Designing a nanobody against a bacterial DUF465 domain-containing protein

An arginine near the start of the target chain was the most distinctive residue of this site, surrounded in the starting model by both the framework and the CDR3 loop of a 120-residue nanobody. The target was a bacterial DUF465 domain-containing protein. All structures and binding outcomes here were computed, and none came from an experiment.

Target sequence: MSIRMLARDLYRLEKEVEELEKELNRAPLEQRPELKDRLRKLKADRNKLRRALEGSKEPPAYRQPR

Starting binder: EVQLVESGGGLVQPGGSLTLSCAASGFTVSTNLMAWYRQAPGKKRELVAGILPTGYTIYDDSVKGRFTISRDNAKNSVYLQMNSLRAEDTAVYYCARIDPDSDDDDYDVWGQGTLVTVSS

Predicted starting complex, target first:
């Protein structure tokens, strides 16, 4: 699997995490335990993909290269 | 209209450093998967670095520890800091927006490219 495909898959998975977080925030209390469990599992999958891409390096705060 | 314009390429000696810039218009870099590709003569284009909307960065093994991708959201720009340059880094470098819905890089948006030559 190419690095492009891994990056694209990680982008999609990050979007899925974001959407599930929004769903949890607006969900009734009785639905939240299931949604939290799904979110935990989805984040675990995201973290596995991040490790495959070796993205654990300390990020520089490089916002303006002047 | 969507446009990517690279700059900063040039001639540099082995071990040297160079900073590439990519100015984007027509879309917001901070909400997109942005990348740098390179293409050496006679070779296929290859992704060398990527940055996700979350700020998470991705690198090809050949450039890890030497190249750093970053972005400036206020300037709607992406950068590639290249250190410890080697002859095999000689290529045309392209800024790109990766299409999140395609396996094929033909649907990515590309700039014109900027030439980096690493030579003694």
């Amino acid at each position: 699997m190419s690095i492009r495909m891994l990056a694209r898959d990680l982008y999609r998975l990050e979007k899925e995490v974001e959407e599930l977080e929004k769903e949890l925030n607006r969900a009734p209390l009785e639905q939240r335990p299931e949604l939290k469990d799904r979110l935990r599992k989805l984040k675990a999958d995201r973290n596995k993909l991040r490790r495959a891409l070796e993205g654990s390096k300390e990020p520089p705060a490089y916002r303006q290269p002047r | 209209e969507v446009q990517l314009v690279e700059s900063g390429g040039g001639l540099v000696q082995p071990g040297g450093s160079l900073t590439l810039s990519c100015a984007a218009s027509g879309f917001t870099v901070s909400t997109n998967l942005m990348a740098w590709y390179r293409q050496a003569p006679g070779k296929k284009r290859e992704l060398v670095a990527g940055i996700l909307p979350t700020g998470y960065t991705i690198y090809d093994d050949s450039v890890k520890g030497r190249f750093t991708i970053s972005r400036d959201n206020a300037k709607n720009s992406v950068y590639l800091q290249m250190n410890s340059l080697r002859a095999e880094d000689t290529a045309v470098y392209y800024c790109a927006r990766i299409d999140p819905d395609s396996d094929d890089d033909d649907y990515d948006v590309w700039g014109q490219g900027t030439l980096v030559t690493v030579s003694s």

Numbering runs sequentially along each chain, not by an antibody scheme. That arginine, R4, shared a helical surface of the target with the basic R8 and R12, which also faced CDR3. The binder's CDR1 and CDR2 covered target A7, L10, Y11 and L53. Each mutant was made from the working design, the best binder so far, and compared with it.

P53G/D99F in the binder weakened predicted binding. In CDR2, P53 had rested against target Y11, while D99 in CDR3 had formed a backbone hydrogen bond with target R4. The mutant could not be placed reliably on the target, so added flexibility from glycine and the loss of a negative charge were only possible explanations.

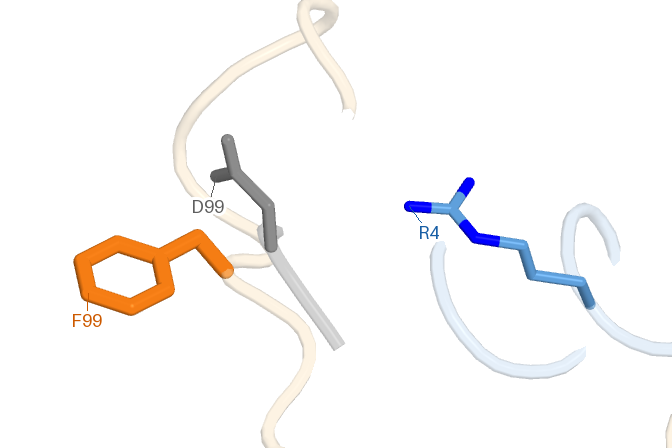
D99F near target R4, overlaid on the earlier pose, with the old side chain gray, the new one orange and the target blue. Dashes in these pictures mark polar contacts in a single prediction; a bond that most other predictions lack is treated as absent in the text.

Predicted affinity for T54S/D99N went up, and it became the working design. Binder T54 had simply leaned on target E14, whereas serine hydrogen-bonded to it. N99 kept the backbone bond to target R4, and binder I98 and P100 gained contacts with target R8. Either the new serine bond or a better seated CDR3 could have helped.

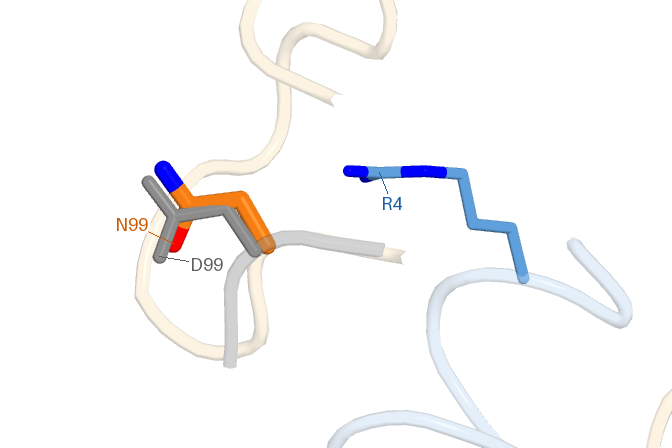
D99N beside target R4.

With Y56F/I58W, the target was expected to be held more tightly, and both changes were carried forward. Binder F56 gave up the tyrosine's hydrogen bonds to target E54 and the R50 backbone, but lay against target L10, R50 and E54. W58 covered target A7 and L53, as isoleucine had. Elsewhere, binder T31 gained a backbone bond to target Y11, while the bond from Y37 to target R4 and some packing on target R8 were lost. The hydroxyl at 56 thus appeared dispensable.

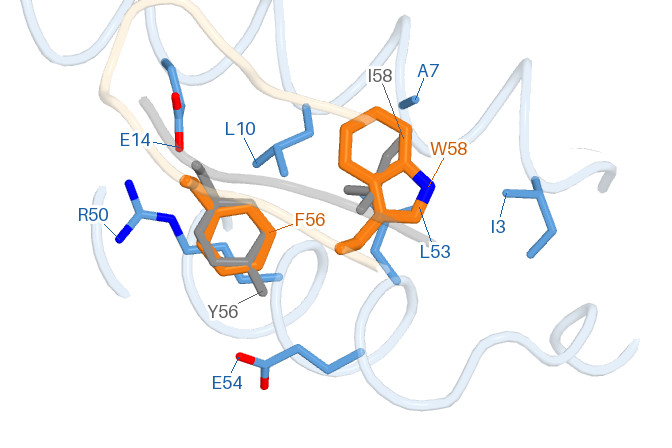
Y56F/I58W among target I3, A7, L10, E14, R50, L53 and E54.

L52Y/F56L was computed to be strongly unfavorable for binding. Binder L52 and F56 had both touched target L10, with L52 also reaching target Y11. No dependable arrangement emerged for the mutant. Enlarging one side chain while shrinking the other may have spoiled their shared fit.

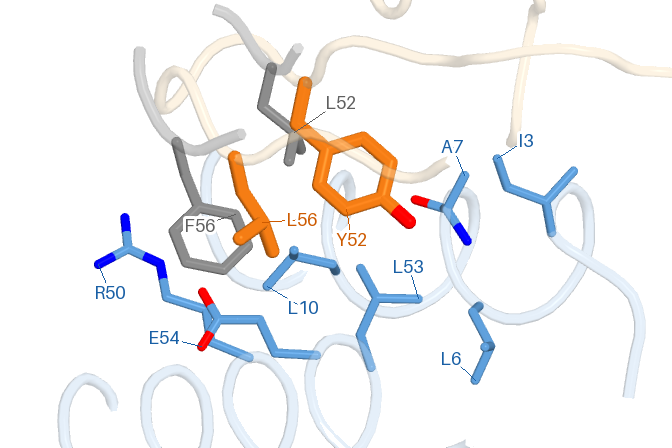
L52Y/F56L with nearby target residues, including A7, L10, R50 and E54.

For L33V/D103S, the predicted consequence was a large loss in complex formation. The shorter V33 in CDR1 still reached target Y11 but no longer A7. Binder S103 retained a backbone bond to target R4 but, being uncharged, could not replace the salt bridge to target R8. Binder T31 also lost its bond to target Y11, and new contacts with target I3 and K57 evidently did not compensate.

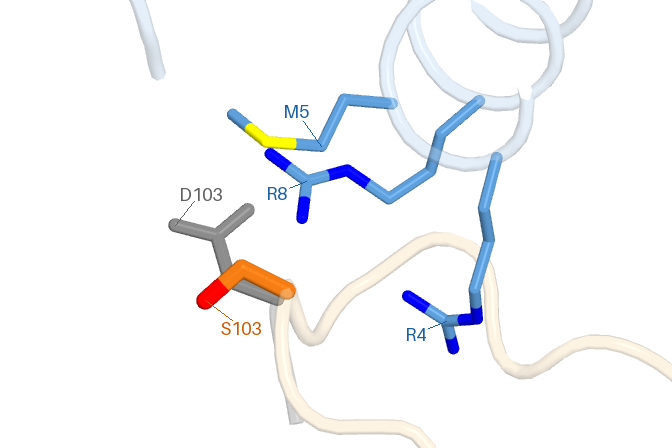
D103S with target R4, M5 and R8.

For the binder carrying S102D/D104Y, modelled association was disfavored relative to the working design. Position 102 kept its backbone bond to target R4, and Y104 formed one where aspartate had only grazed that arginine. These contacts did not explain the decline.

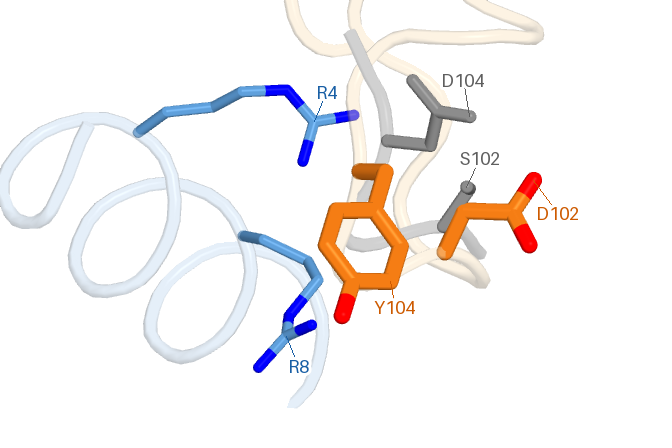
S102D/D104Y next to target R4 and R8.

W58L/Y107D strengthened predicted binding and became the working design. Binder L58 kept target A7 and L53 and also reached I3. The bond from binder Y37 to target R4 returned, as did the packing of L33 and I98 against target R8, although N99 lost its backbone bond. Leucine may have suited this nonpolar patch better than the bulky indole. Position 107 made no lasting contact in either form, but its new negative charge could have helped attract the target's arginines from a distance.

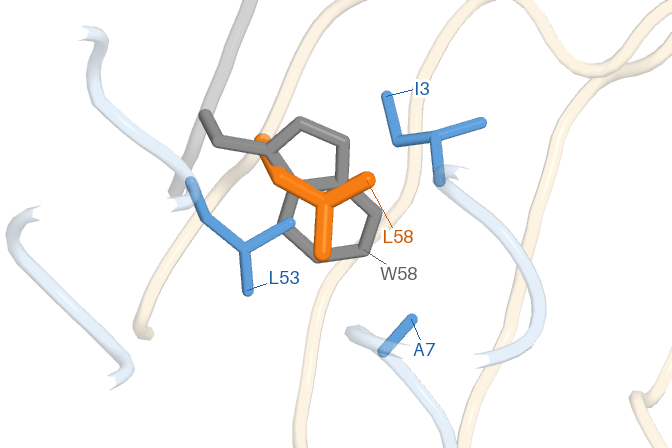
W58L against target I3, A7 and L53.

Predicted affinity for Y59P/P100L fell sharply. Binder Y59 had hardly met target I3, but P100 had sat against target Y11 and made backbone bonds to R8 and R12. The mutant's position on the target was uncertain. Proline restricts the backbone, so either introducing it in CDR2 or removing it from CDR3 could have altered the binding surface.

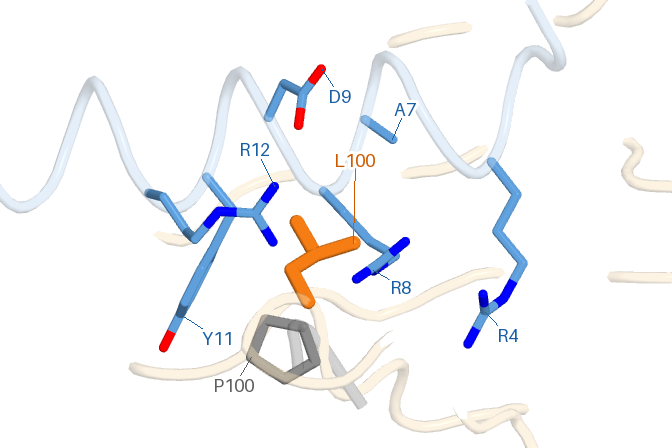
P100L overlaid on the earlier pose, near target residues including R8, Y11 and R12.

With P100A/S102D, the target was expected to be held more weakly. Binder A100 still touched target Y11, and D102 made backbone bonds to target R8 and R12 instead of R4 and R8. Binder D103 lost both its bond to target R4 and its salt bridge to R8, and I98 came away from target R4. The loop seemed to have shifted, and the added acid made no salt bridge of its own.

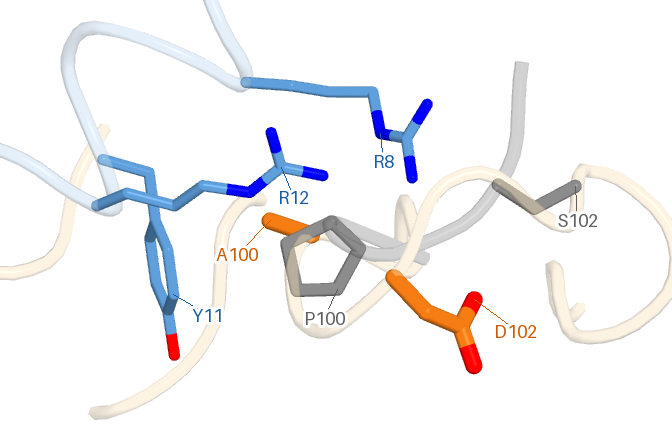
P100A/S102D with target R8, Y11 and R12.

F56W/D108L was predicted to be highly unfavorable. Binder W56 kept target L10 and R50 but lost L53 and E54, so a larger ring did not give wider coverage. L108 gave up the salt bridge to target R4, which also lost binder Y37 and I98. Binder D105 formed a replacement bridge to that arginine, apparently without making up the difference.

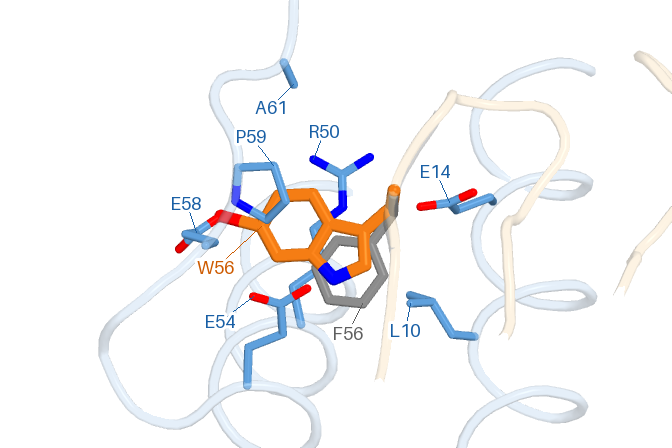
F56W near target L10, E14, R50 and E54, with the old binder overlaid on the new pose.

F56R/Y59M brought a large computed loss in complex formation. Binder R56 formed a salt bridge with target E54, but left target L10 and L53 and put a positive charge beside target R50. Position 59 remained in marginal contact with target I3. Lost nonpolar packing and charge repulsion at 56 were therefore the likelier causes.

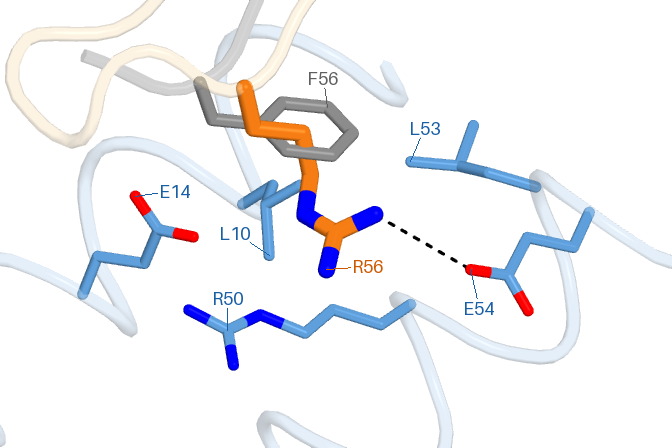
F56R among target L10, E14, R50, L53 and E54.

For the binder carrying L58V/D105E, predicted association was about on par with the working design, which was retained. Binder V58 held target I3 and L53 but not A7, and E105 lay against target R4 as aspartate had. Binder Y37 lost its bond to target R4, and L47 its contact with target I3. This conservative pair seemed tolerated despite those losses.

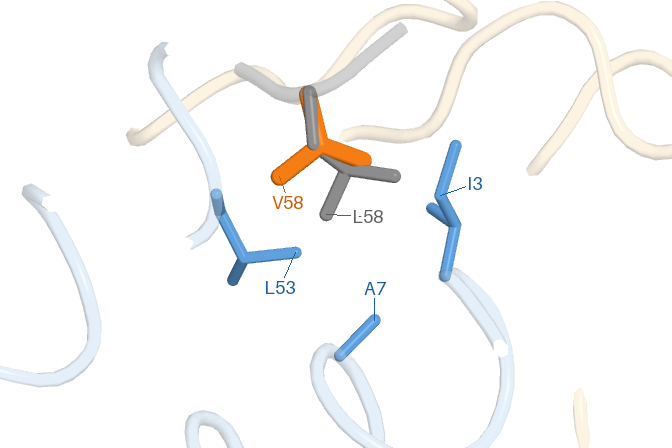
L58V beside target I3, A7 and L53.

L33Y/I98Y greatly weakened predicted binding. Binder L33 had fitted against target A7, R8 and Y11, and I98 against target R4 and R8. Tyrosines may have been too large for positions so close to the helix, although there was no trustworthy model of the mutant complex to confirm this.

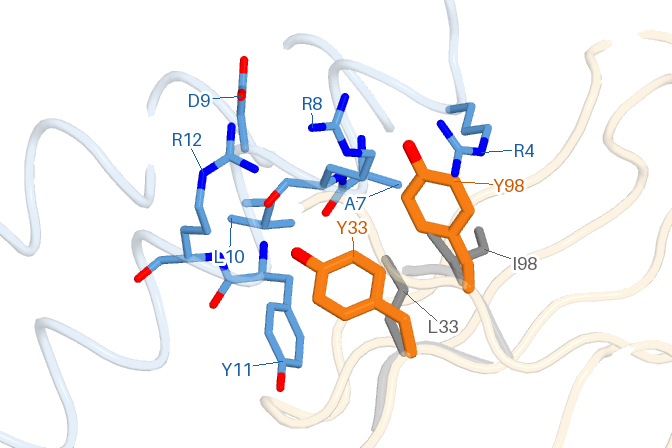
L33Y/I98Y overlaid on the earlier pose, near target residues including R4, A7, R8 and Y11.

Predicted affinity for L58F/D108K went down. Binder F58 met the same target residues as leucine, whereas K108 replaced the salt bridge to target R4 with a like charge close by. That arginine also lost its contacts with binder Y37, I98 and S102. The charge reversal looked the more probable cause, though it was not tested alone.

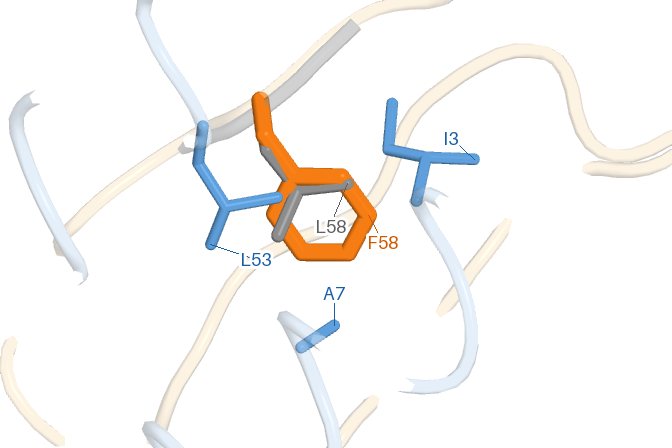
L58F with target I3, A7 and L53.

The modelled consequence of P53E/D103N was a large loss of binding. The changes removed the binder proline that lay on target Y11 and the charge that paired with target R8. The mutant settled into no reliable orientation, but the result agreed with the earlier declines involving each position.

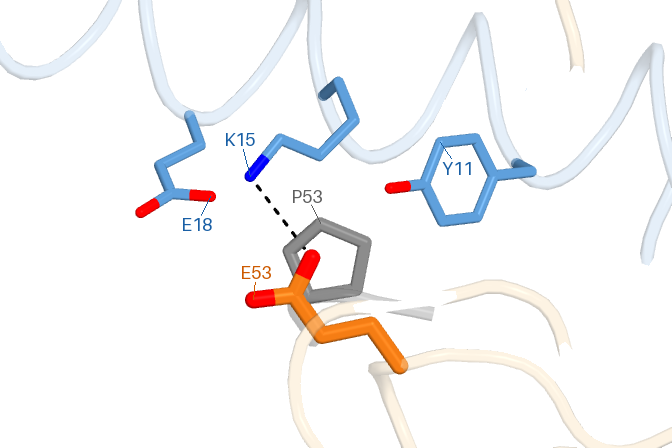
P53E near target Y11, K15 and E18.

With S54V/D101S in the binder, computed association was less favored than for the working design. V54 touched target E14 but had no hydroxyl to bond with it. Binder position 101 only brushed target R8 before and after, yet L33, I98 and P100 all lost contacts with that arginine. Both the missing hydrogen bond and a disturbed CDR3 could have contributed.

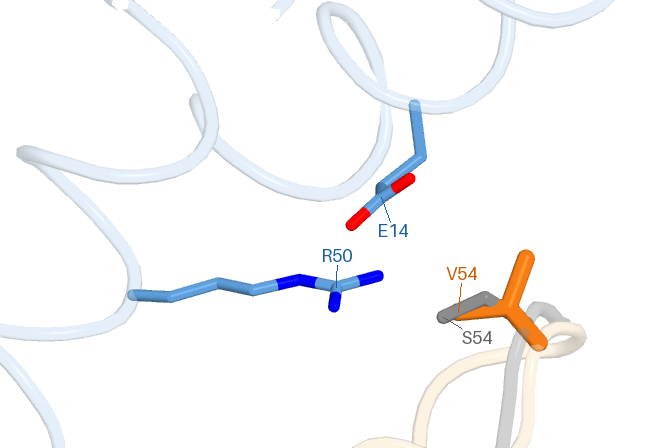
S54V with target E14 and R50.

With F56R/D105E, the target was predicted to be held far more weakly. Binder R56 made salt bridges to target E14 and E54, but again sat near target R50 and abandoned L10 and L53. E105 stayed against target R4. Since D105E had appeared tolerable alongside L58V, the arginine was probably responsible, suggesting that salt bridges were a poor exchange for the ring's packing here.

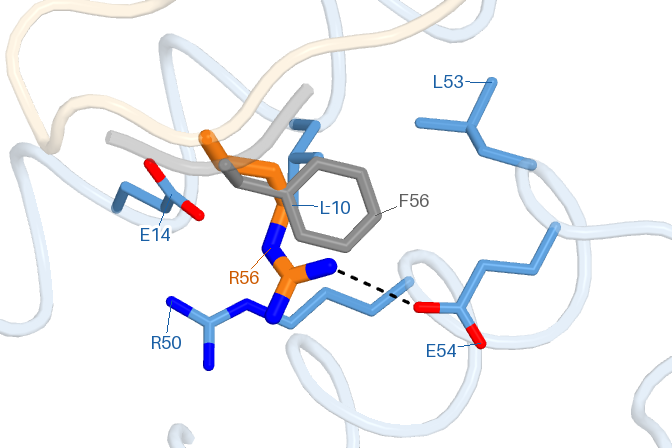
F56R shown with target L10, E14, R50, L53 and E54.

The best design overall was the one reached with W58L/Y107D. It differed from the start by T54S/Y56F/I58L/D99N/Y107D, and its predicted binding was far better, with a confidently modelled interface.

Final binder: EVQLVESGGGLVQPGGSLTLSCAASGFTVSTNLMAWYRQAPGKKRELVAGILPSGFTLYDDSVKGRFTISRDNAKNSVYLQMNSLRAEDTAVYYCARINPDSDDDDDDVWGQGTLVTVSS

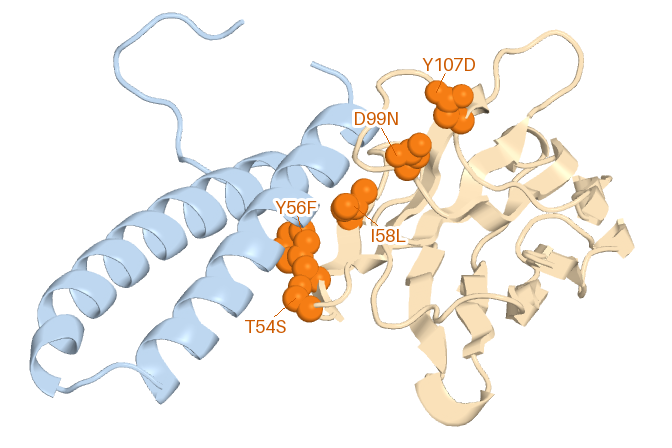
The final complex, with the target pale blue, the binder pale orange and side chains that differ from the start as orange spheres.

Because changes came in pairs, the preferences of single positions remained inferences. Opposite the target's arginines, the predictions favored well-placed acids in CDR3, with D108 facing target R4 and D103 facing target R8, supported by backbone bonds from P100 and S102. Extra negative charge was not enough in itself, since both mutants containing S102D fared worse.

Along the helical surface, the predictions favored medium aliphatic side chains at binder positions 33, 52, 58 and 98, with some latitude in size at 58. They also favored proline at 53 against target Y11, a small hydrogen-bond donor at 54 for target E14, and phenylalanine at 56 across target L10, R50, L53 and E54. They argued against tyrosine at binder positions 33, 52 and 98, replacing either interface proline, removing the charge of D103 or D108, and placing a positive side chain beside target R4 or R50.